# Substitutions in a minibinder against Coprinus comatus thioredoxin

A tryptophan on a loop, just ahead of the active-site cysteines, was the most distinctive residue of the binding site on thioredoxin from Coprinus comatus. The binder was a helical protein of 72 residues. All structures were predicted, and each effect reflects a computed assessment of the interface rather than a measurement.

Target sequence: MVQVISNLDEFNKLTNSGKIIIIDFWATWCGPCRVISPIFEKFSEKYGANNIVFAKVDVDTASDISEEAKIRAMPTFQVYKDGQKIDELVGANPTALESLVQKSLA

Starting binder sequence: NPHAPLSEAEILAIMEEFYRLFRAIKHAKTIAETLAIKAEQKVFAKKHTHVLFKDEVKRLAKRIEEKLRELQ

Computed backbone of the complex, before any changes:
């Protein structure tokens, strides 16, 4: 299950929750995002039981979050723990995305 | 050919170019700045015709139009 983050308060609360947070920065009009989003959803079901929260931010409607995260292209995937970005993948590569998720569990 | 295969590197470069323009329009403060971005968007739309980016091209054009209305 992928949780929607809609504003900076939610973003700060979730990324400081003590859990590992993997965030998909996306938009409905982003072609490459639409290709990888179903894959990200599948990973959320496969790996979500390990104290890892899968979330998404729509950069069109929650631009304050994408500015705070310093997004420069879409899709971008970022991993947070204790308020800090600890990993990042730019682009829609499914193999690289699964590696990012698996690394976050280790 | 709007269906010709693109490499991952090409897709990423195009998305970086698009996102720069998308952010530029968000931060534009004047009609002159917005018209400069509109000129760049026209070049982007002619250069990147692959179907994968059809909605990006449209969204950018729409955001430019919205910004111009806001500034007038």

In the starting model, binder helix 1 ran from target N93 and V90, past P32, M74 and W29, to S63 and E67. Binder helix 3 lay along the target's W29–P32 loop and formed salt bridges with target R34 and D60. This design served as the first running best.

## 1. F18W and D55E

The variant carrying F18W and D55E scored below the running best. Binder F18 and D55 had both rested against target W29, and D55 had also paired with target R34. The larger replacements may have crowded the tryptophan, but the variant could not be placed reliably, and neither substitution could be blamed alone.

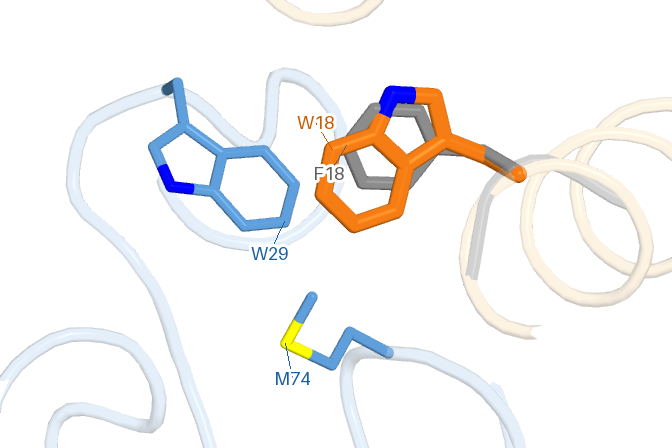
F18W near target W29 and M74, with the old side chain in gray, the new one in orange and target residues in blue. Only one of the repeated predictions is pictured each time, with dashes for its possible hydrogen bonds; some don't hold up in repeat predictions, and the text doesn't count them.

## 2. E8L and M15W

Together, E8L and M15W were predicted to destabilize the complex severely. On helix 1, binder E8 had hydrogen-bonded to target N93, while M15 had lain against target P32 and M74. A leucine side chain cannot form that bond, and tryptophan needs much more room than methionine. Either could have mattered, though the model gave no dependable arrangement to inspect.

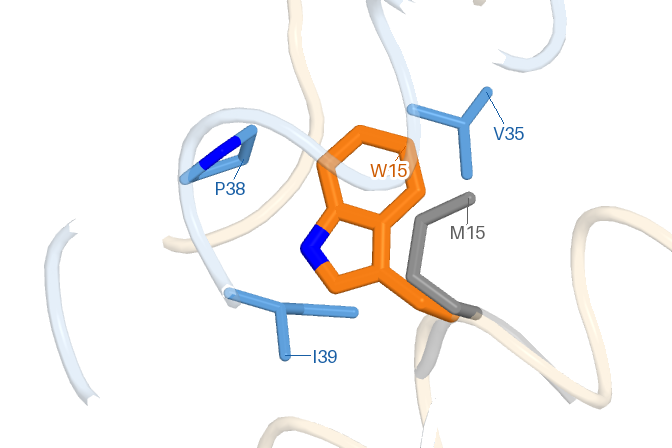
M15W with target V35, P38 and I39, the old binder superimposed on the new pose.

## 3. H27N

H27N alone scored below the running best. Binder H27, near the end of helix 1, had formed a hydrogen bond with target E67. Asparagine can also donate hydrogen bonds, although its reach is shorter. The new complex was too uncertain for its contacts to explain the decline.

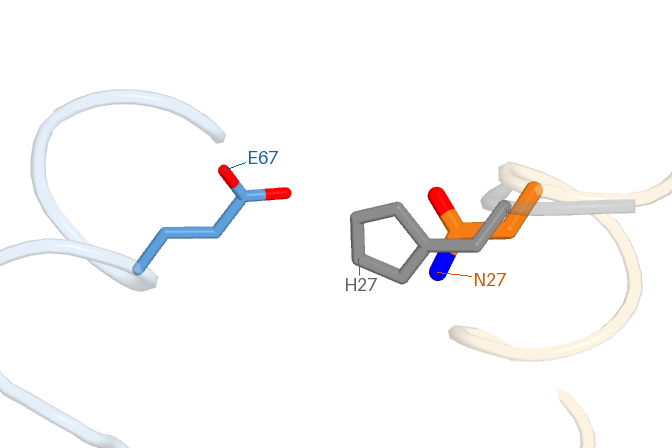
H27N beside target E67.

## 4. F22V and R59E

Combining F22V with R59E made no appreciable difference, and the pair was not kept. Binder F22 had touched target W29, whereas the smaller valine found no consistent partner. Binder E59 still leaned on W29, but the arginine's salt bridge to target D60 gave way to two neighboring negative charges.

Elsewhere, binder Y19 reached target W29, binder R23 traded its bridge to target E67 for a hydrogen bond to the I71 backbone, and binder K26 lost its bond to target S63. The new contacts may have offset the losses.

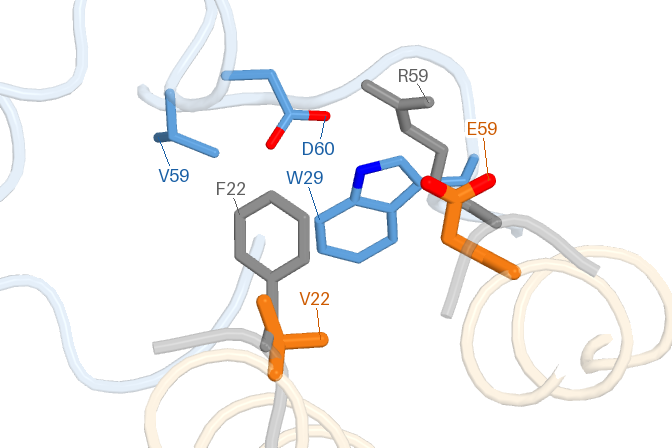
R59E and F22V with target W29, V59 and D60.

## 5. H27R

With H27R, the binder scored level with the running best, so histidine stayed. Arginine turned the hydrogen bond to target E67 into a salt bridge, a natural match for a carboxylate. However, binder E16 left target A73 and binder K26 lost its bond to target S63, possibly canceling any benefit.

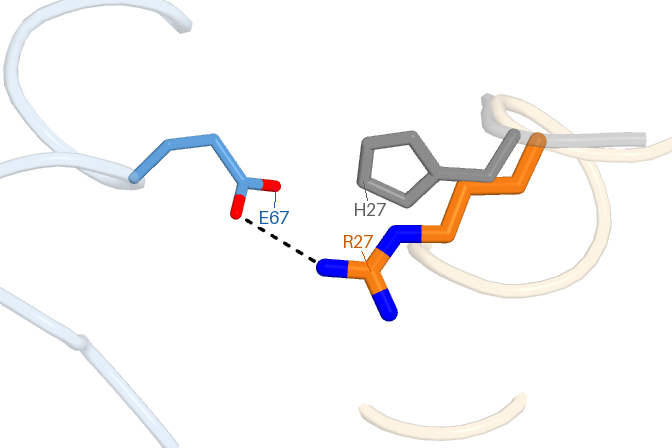
H27R next to target E67.

## 6. Y19H and H27Y

The pair Y19H and H27Y was predicted to destabilize the complex. Binder Y19 had spread its ring across the target loop from I71 to M74, and H27 had bonded to target E67. A smaller, more polar histidine might cover that loop less well, but no trustworthy pose emerged, and the tyrosine at position 27 could also have contributed.

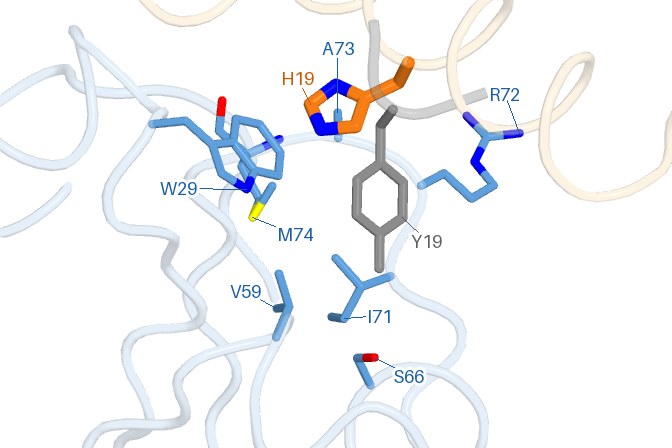
Y19H among target W29, V59, S66 and I71–M74.

## 7. M15H

M15H put the design below the running best. The binder's flexible methionine had fitted against target P32 and M74. Since this substitution came alone, the result suggested that a rigid ring suited the spot poorly, although the position of the histidine remained unresolved.

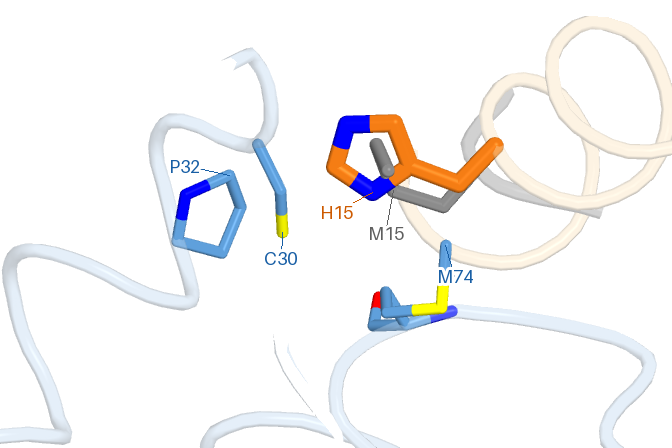
M15H with target C30, P32 and M74.

## 8. A9E and R23Q

A9E and R23Q left the predicted stability essentially unchanged and were set aside. Binder position 9 had no lasting contact with the target as either alanine or glutamate. Binder Q23 only grazed target E67, where arginine had made a salt bridge, and binder D55 settled against target R34. The bridge from position 23 therefore appeared dispensable in this setting.

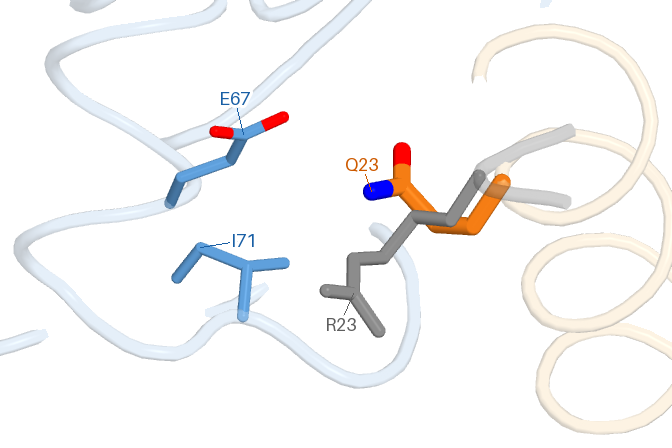
R23Q near target E67 and I71.

## 9. A9E and H27K

A9E paired with H27K scored about even with the running best, which remained the starting design. Binder E9 again stayed clear of the target, and K27 did not maintain the histidine's contact with target E67. Binder I11, E16 and R23 lost their respective contacts with target P32, A73 and E67, while binder L12 and D55 gained packing with target G91 and R34.

Because the hydrogen bond from position 27 vanished here at no net cost, its loss alone seemed unlikely to explain the H27N result.

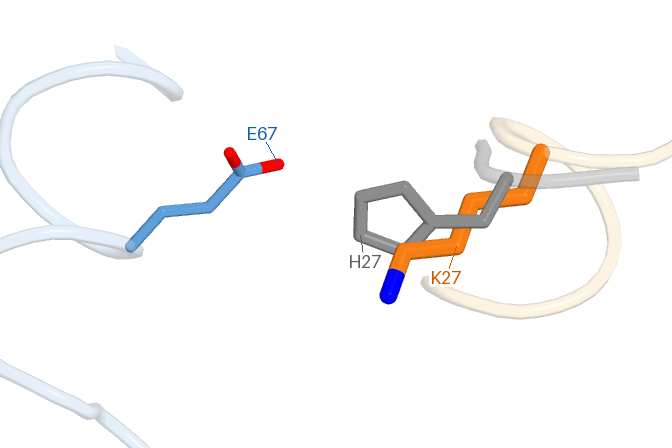
H27K shown with target E67.

## 10. L12Q and E56W

Introducing L12Q and E56W was predicted to destabilize the complex. Binder L12 had made a hydrophobic contact with target V90. On helix 3, E56 had lain along target W29 and C30, hydrogen-bonding to the backbones of W29 and G31. Glutamine may have been too polar for the first site, or tryptophan too bulky for the second; the uncertain structure settled neither possibility.

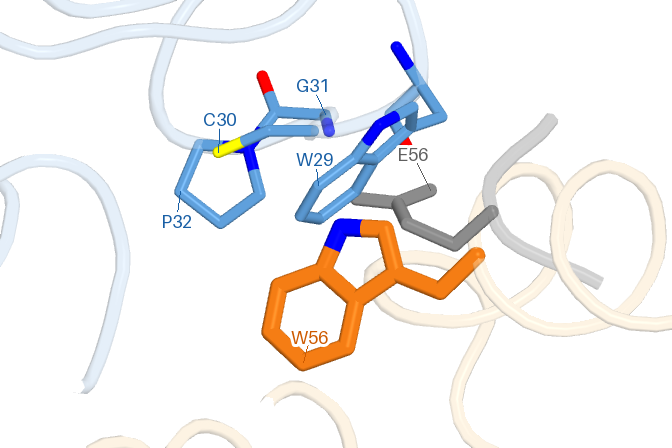
E56W at the target loop of W29, C30, G31 and P32.

## 11. Y19L and H27N

Y19L with H27N scored below the running best. Leucine kept binder position 19 hydrophobic but removed the flat ring that had covered target I71–M74, and asparagine replaced the histidine bonded to target E67. The variant had no reliable binding geometry. As H27N had already been unfavorable alone, the leucine's own effect was unclear.

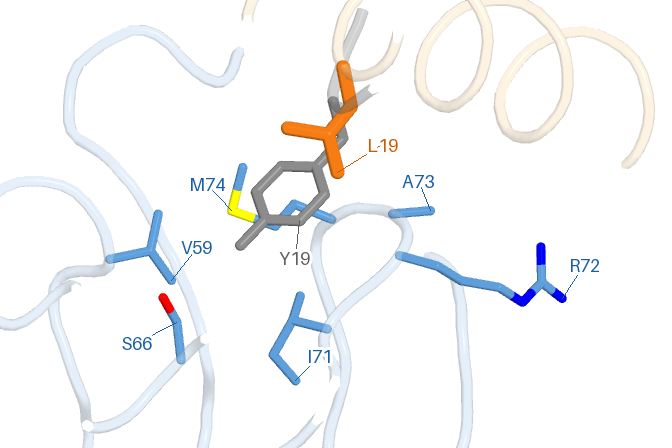
Y19L with target V59, S66 and I71–M74.

## 12. E56M

E56M was predicted to stabilize the complex greatly, and this variant became the running best. Binder M56 retained the main-chain hydrogen bond to target W29 and the packing against W29 and C30. The glutamate's bond to target G31 disappeared, and the backbone of binder L52 bonded to G31 instead. Binder F18 also reached target M74, while binder E16 and F53 lost touch with target A73 and P32, respectively.

A plausible reading was that methionine covered this largely nonpolar patch without the cost of burying a charge, and let the two backbones meet more closely.

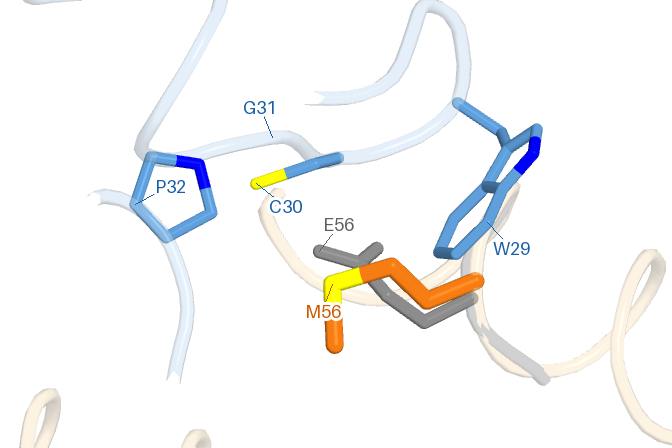
E56M alongside target W29, C30, G31 and P32.

## 13. E8D and L12I

Added to the M56 design, E8D and L12I scored on a par with the running best and were not retained. The shorter binder D8 kept the hydrogen bond to target N93 but not the packing, and the branched I12 touched target G91 as well as V90. Binder E16 regained target A73, whereas binder F18 lost target M74 and binder M56 lost target C30. These small shifts apparently balanced out.

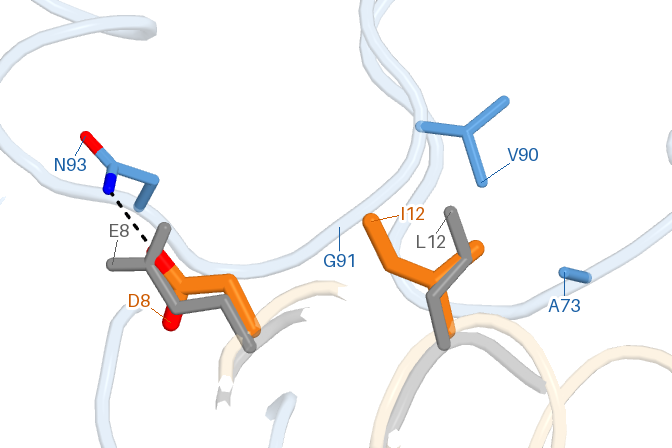
L12I and E8D near target A73, V90, G91 and N93.

## 14. M15S and K26R

M15S together with K26R scored above the running best, and both were carried forward. Binder S15 gave up the methionine's packing with target P32 and M74 for a hydrogen bond to the M74 backbone. Binder R26 stayed against target S63, exchanging the lysine's hydrogen bond there for one to the target V59 backbone and a salt bridge with E67. At target P32, binder F53 took over from L52.

A small hydroxyl can approach a backbone closely, and arginine can engage several acceptors at once. Either might have produced the gain, as neither was tested alone.

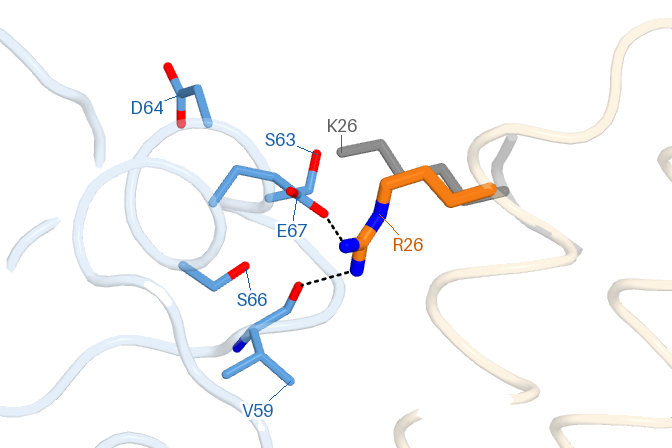
K26R among target V59, S63, D64, S66 and E67.

## 15. E8V

The single substitution E8V scored far below the running best. Valine still touched target N93 but could not hydrogen-bond to it as the glutamate had. Further along the helix, binder R26 lost its bond to the target V59 backbone. Position 8 thus seemed to need a polar partner for N93, consistent with the earlier variant containing E8L, though valine's weak preference for helices may have added to the cost.

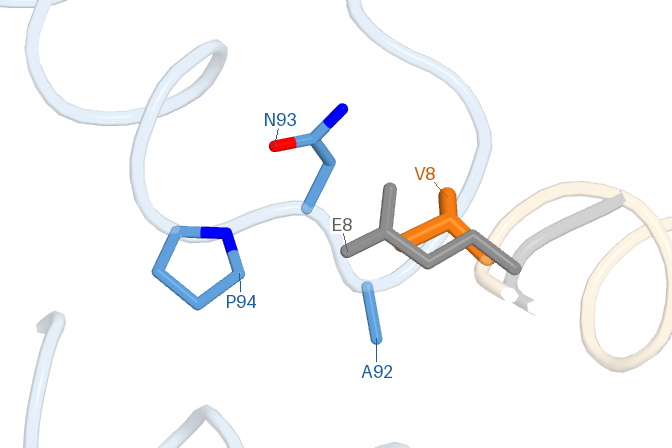
E8V beside target A92, N93 and P94.

## 16. E8D and L12I

On the design now carrying S15 and R26, E8D and L12I were predicted to stabilize the complex slightly, and both joined the running best. This time binder D8 preserved its packing against target N93 along with the hydrogen bond. Binder I12 again spanned target V90 and G91, and binder L52 returned to target P32. The same pair had been neutral before, so its small benefit may have depended on the surrounding residues.

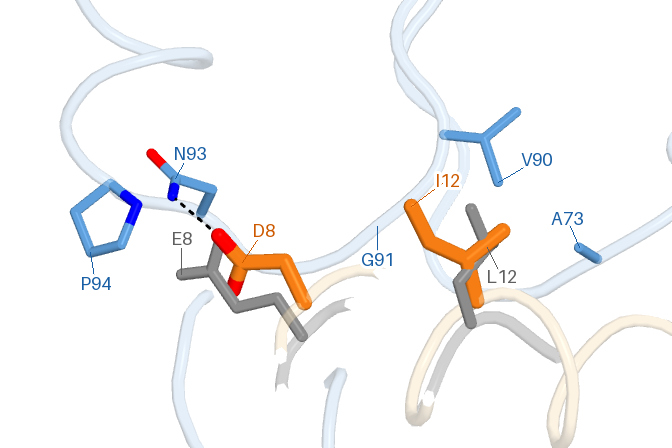
L12I and E8D with target A73, V90, G91, N93 and P94.

## 17. R59E

R59E by itself scored much the same as the running best, and arginine was kept. Binder E59 still lay against target W29 but placed a negative charge near target D60, the arginine's former partner. Binder R63 formed a salt bridge with D60 instead, which may have cushioned the reversal. Binder I12, F22 and L52 lost packing with target G91, D60 and G31, respectively.

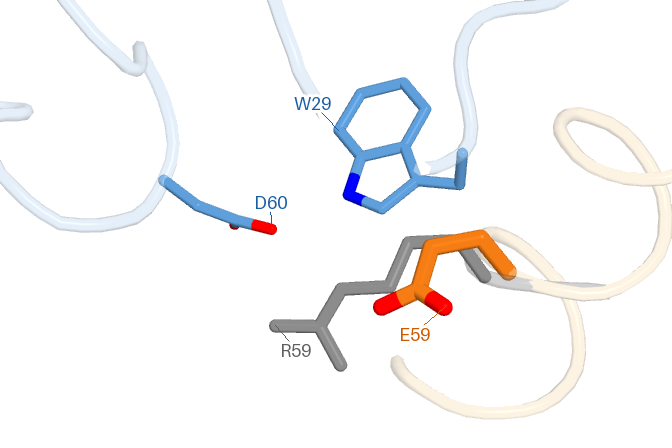
R59E near target W29 and D60.

## The final design and the target's preferences

The overall best was variant 16, which carried E8D, L12I, M15S, K26R and E56M and scored far above the start, with a confidently predicted interface.

Final binder sequence: NPHAPLSDAEIIAISEEFYRLFRAIRHAKTIAETLAIKAEQKVFAKKHTHVLFKDMVKRLAKRIEEKLRELQ

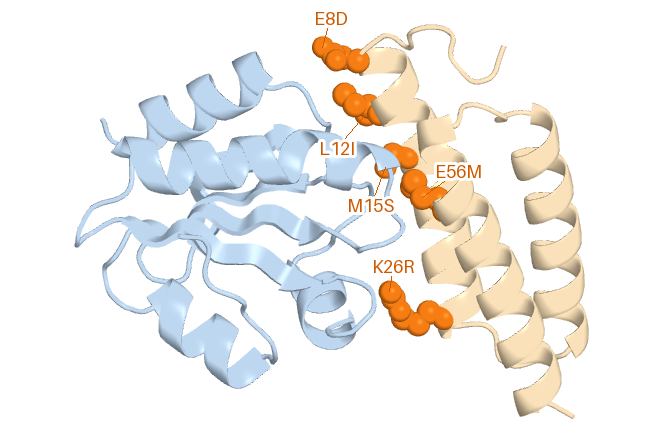
The whole final complex, with the target in pale blue, the binder in pale orange and side chains that differ from the start as orange spheres.

The predictions favored a binder that surrounded target W29 with F18, F22, D55, M56 and R59, and met the same loop through backbone hydrogen bonds from positions 52 and 56. The clearest single-position preferences were a flexible, nonpolar methionine at binder position 56 and a hydrogen-bonding aspartate or glutamate at position 8, facing target N93.

Along helix 1, the favored design had an aliphatic residue at position 12 against target V90 and tyrosine at 19 across target I71–M74. Serine at 15, bonded to the target M74 backbone, and arginine at 26, bridging to target E67, were favored as a pair. The salt bridges from binder positions 23 and 59 appeared more replaceable.

The predictions argued against valine at binder position 8, histidine at 15 and asparagine at 27. Tryptophan at 15, 18 or 56 and replacements for Y19 also looked unpromising, although each was seen only alongside another substitution.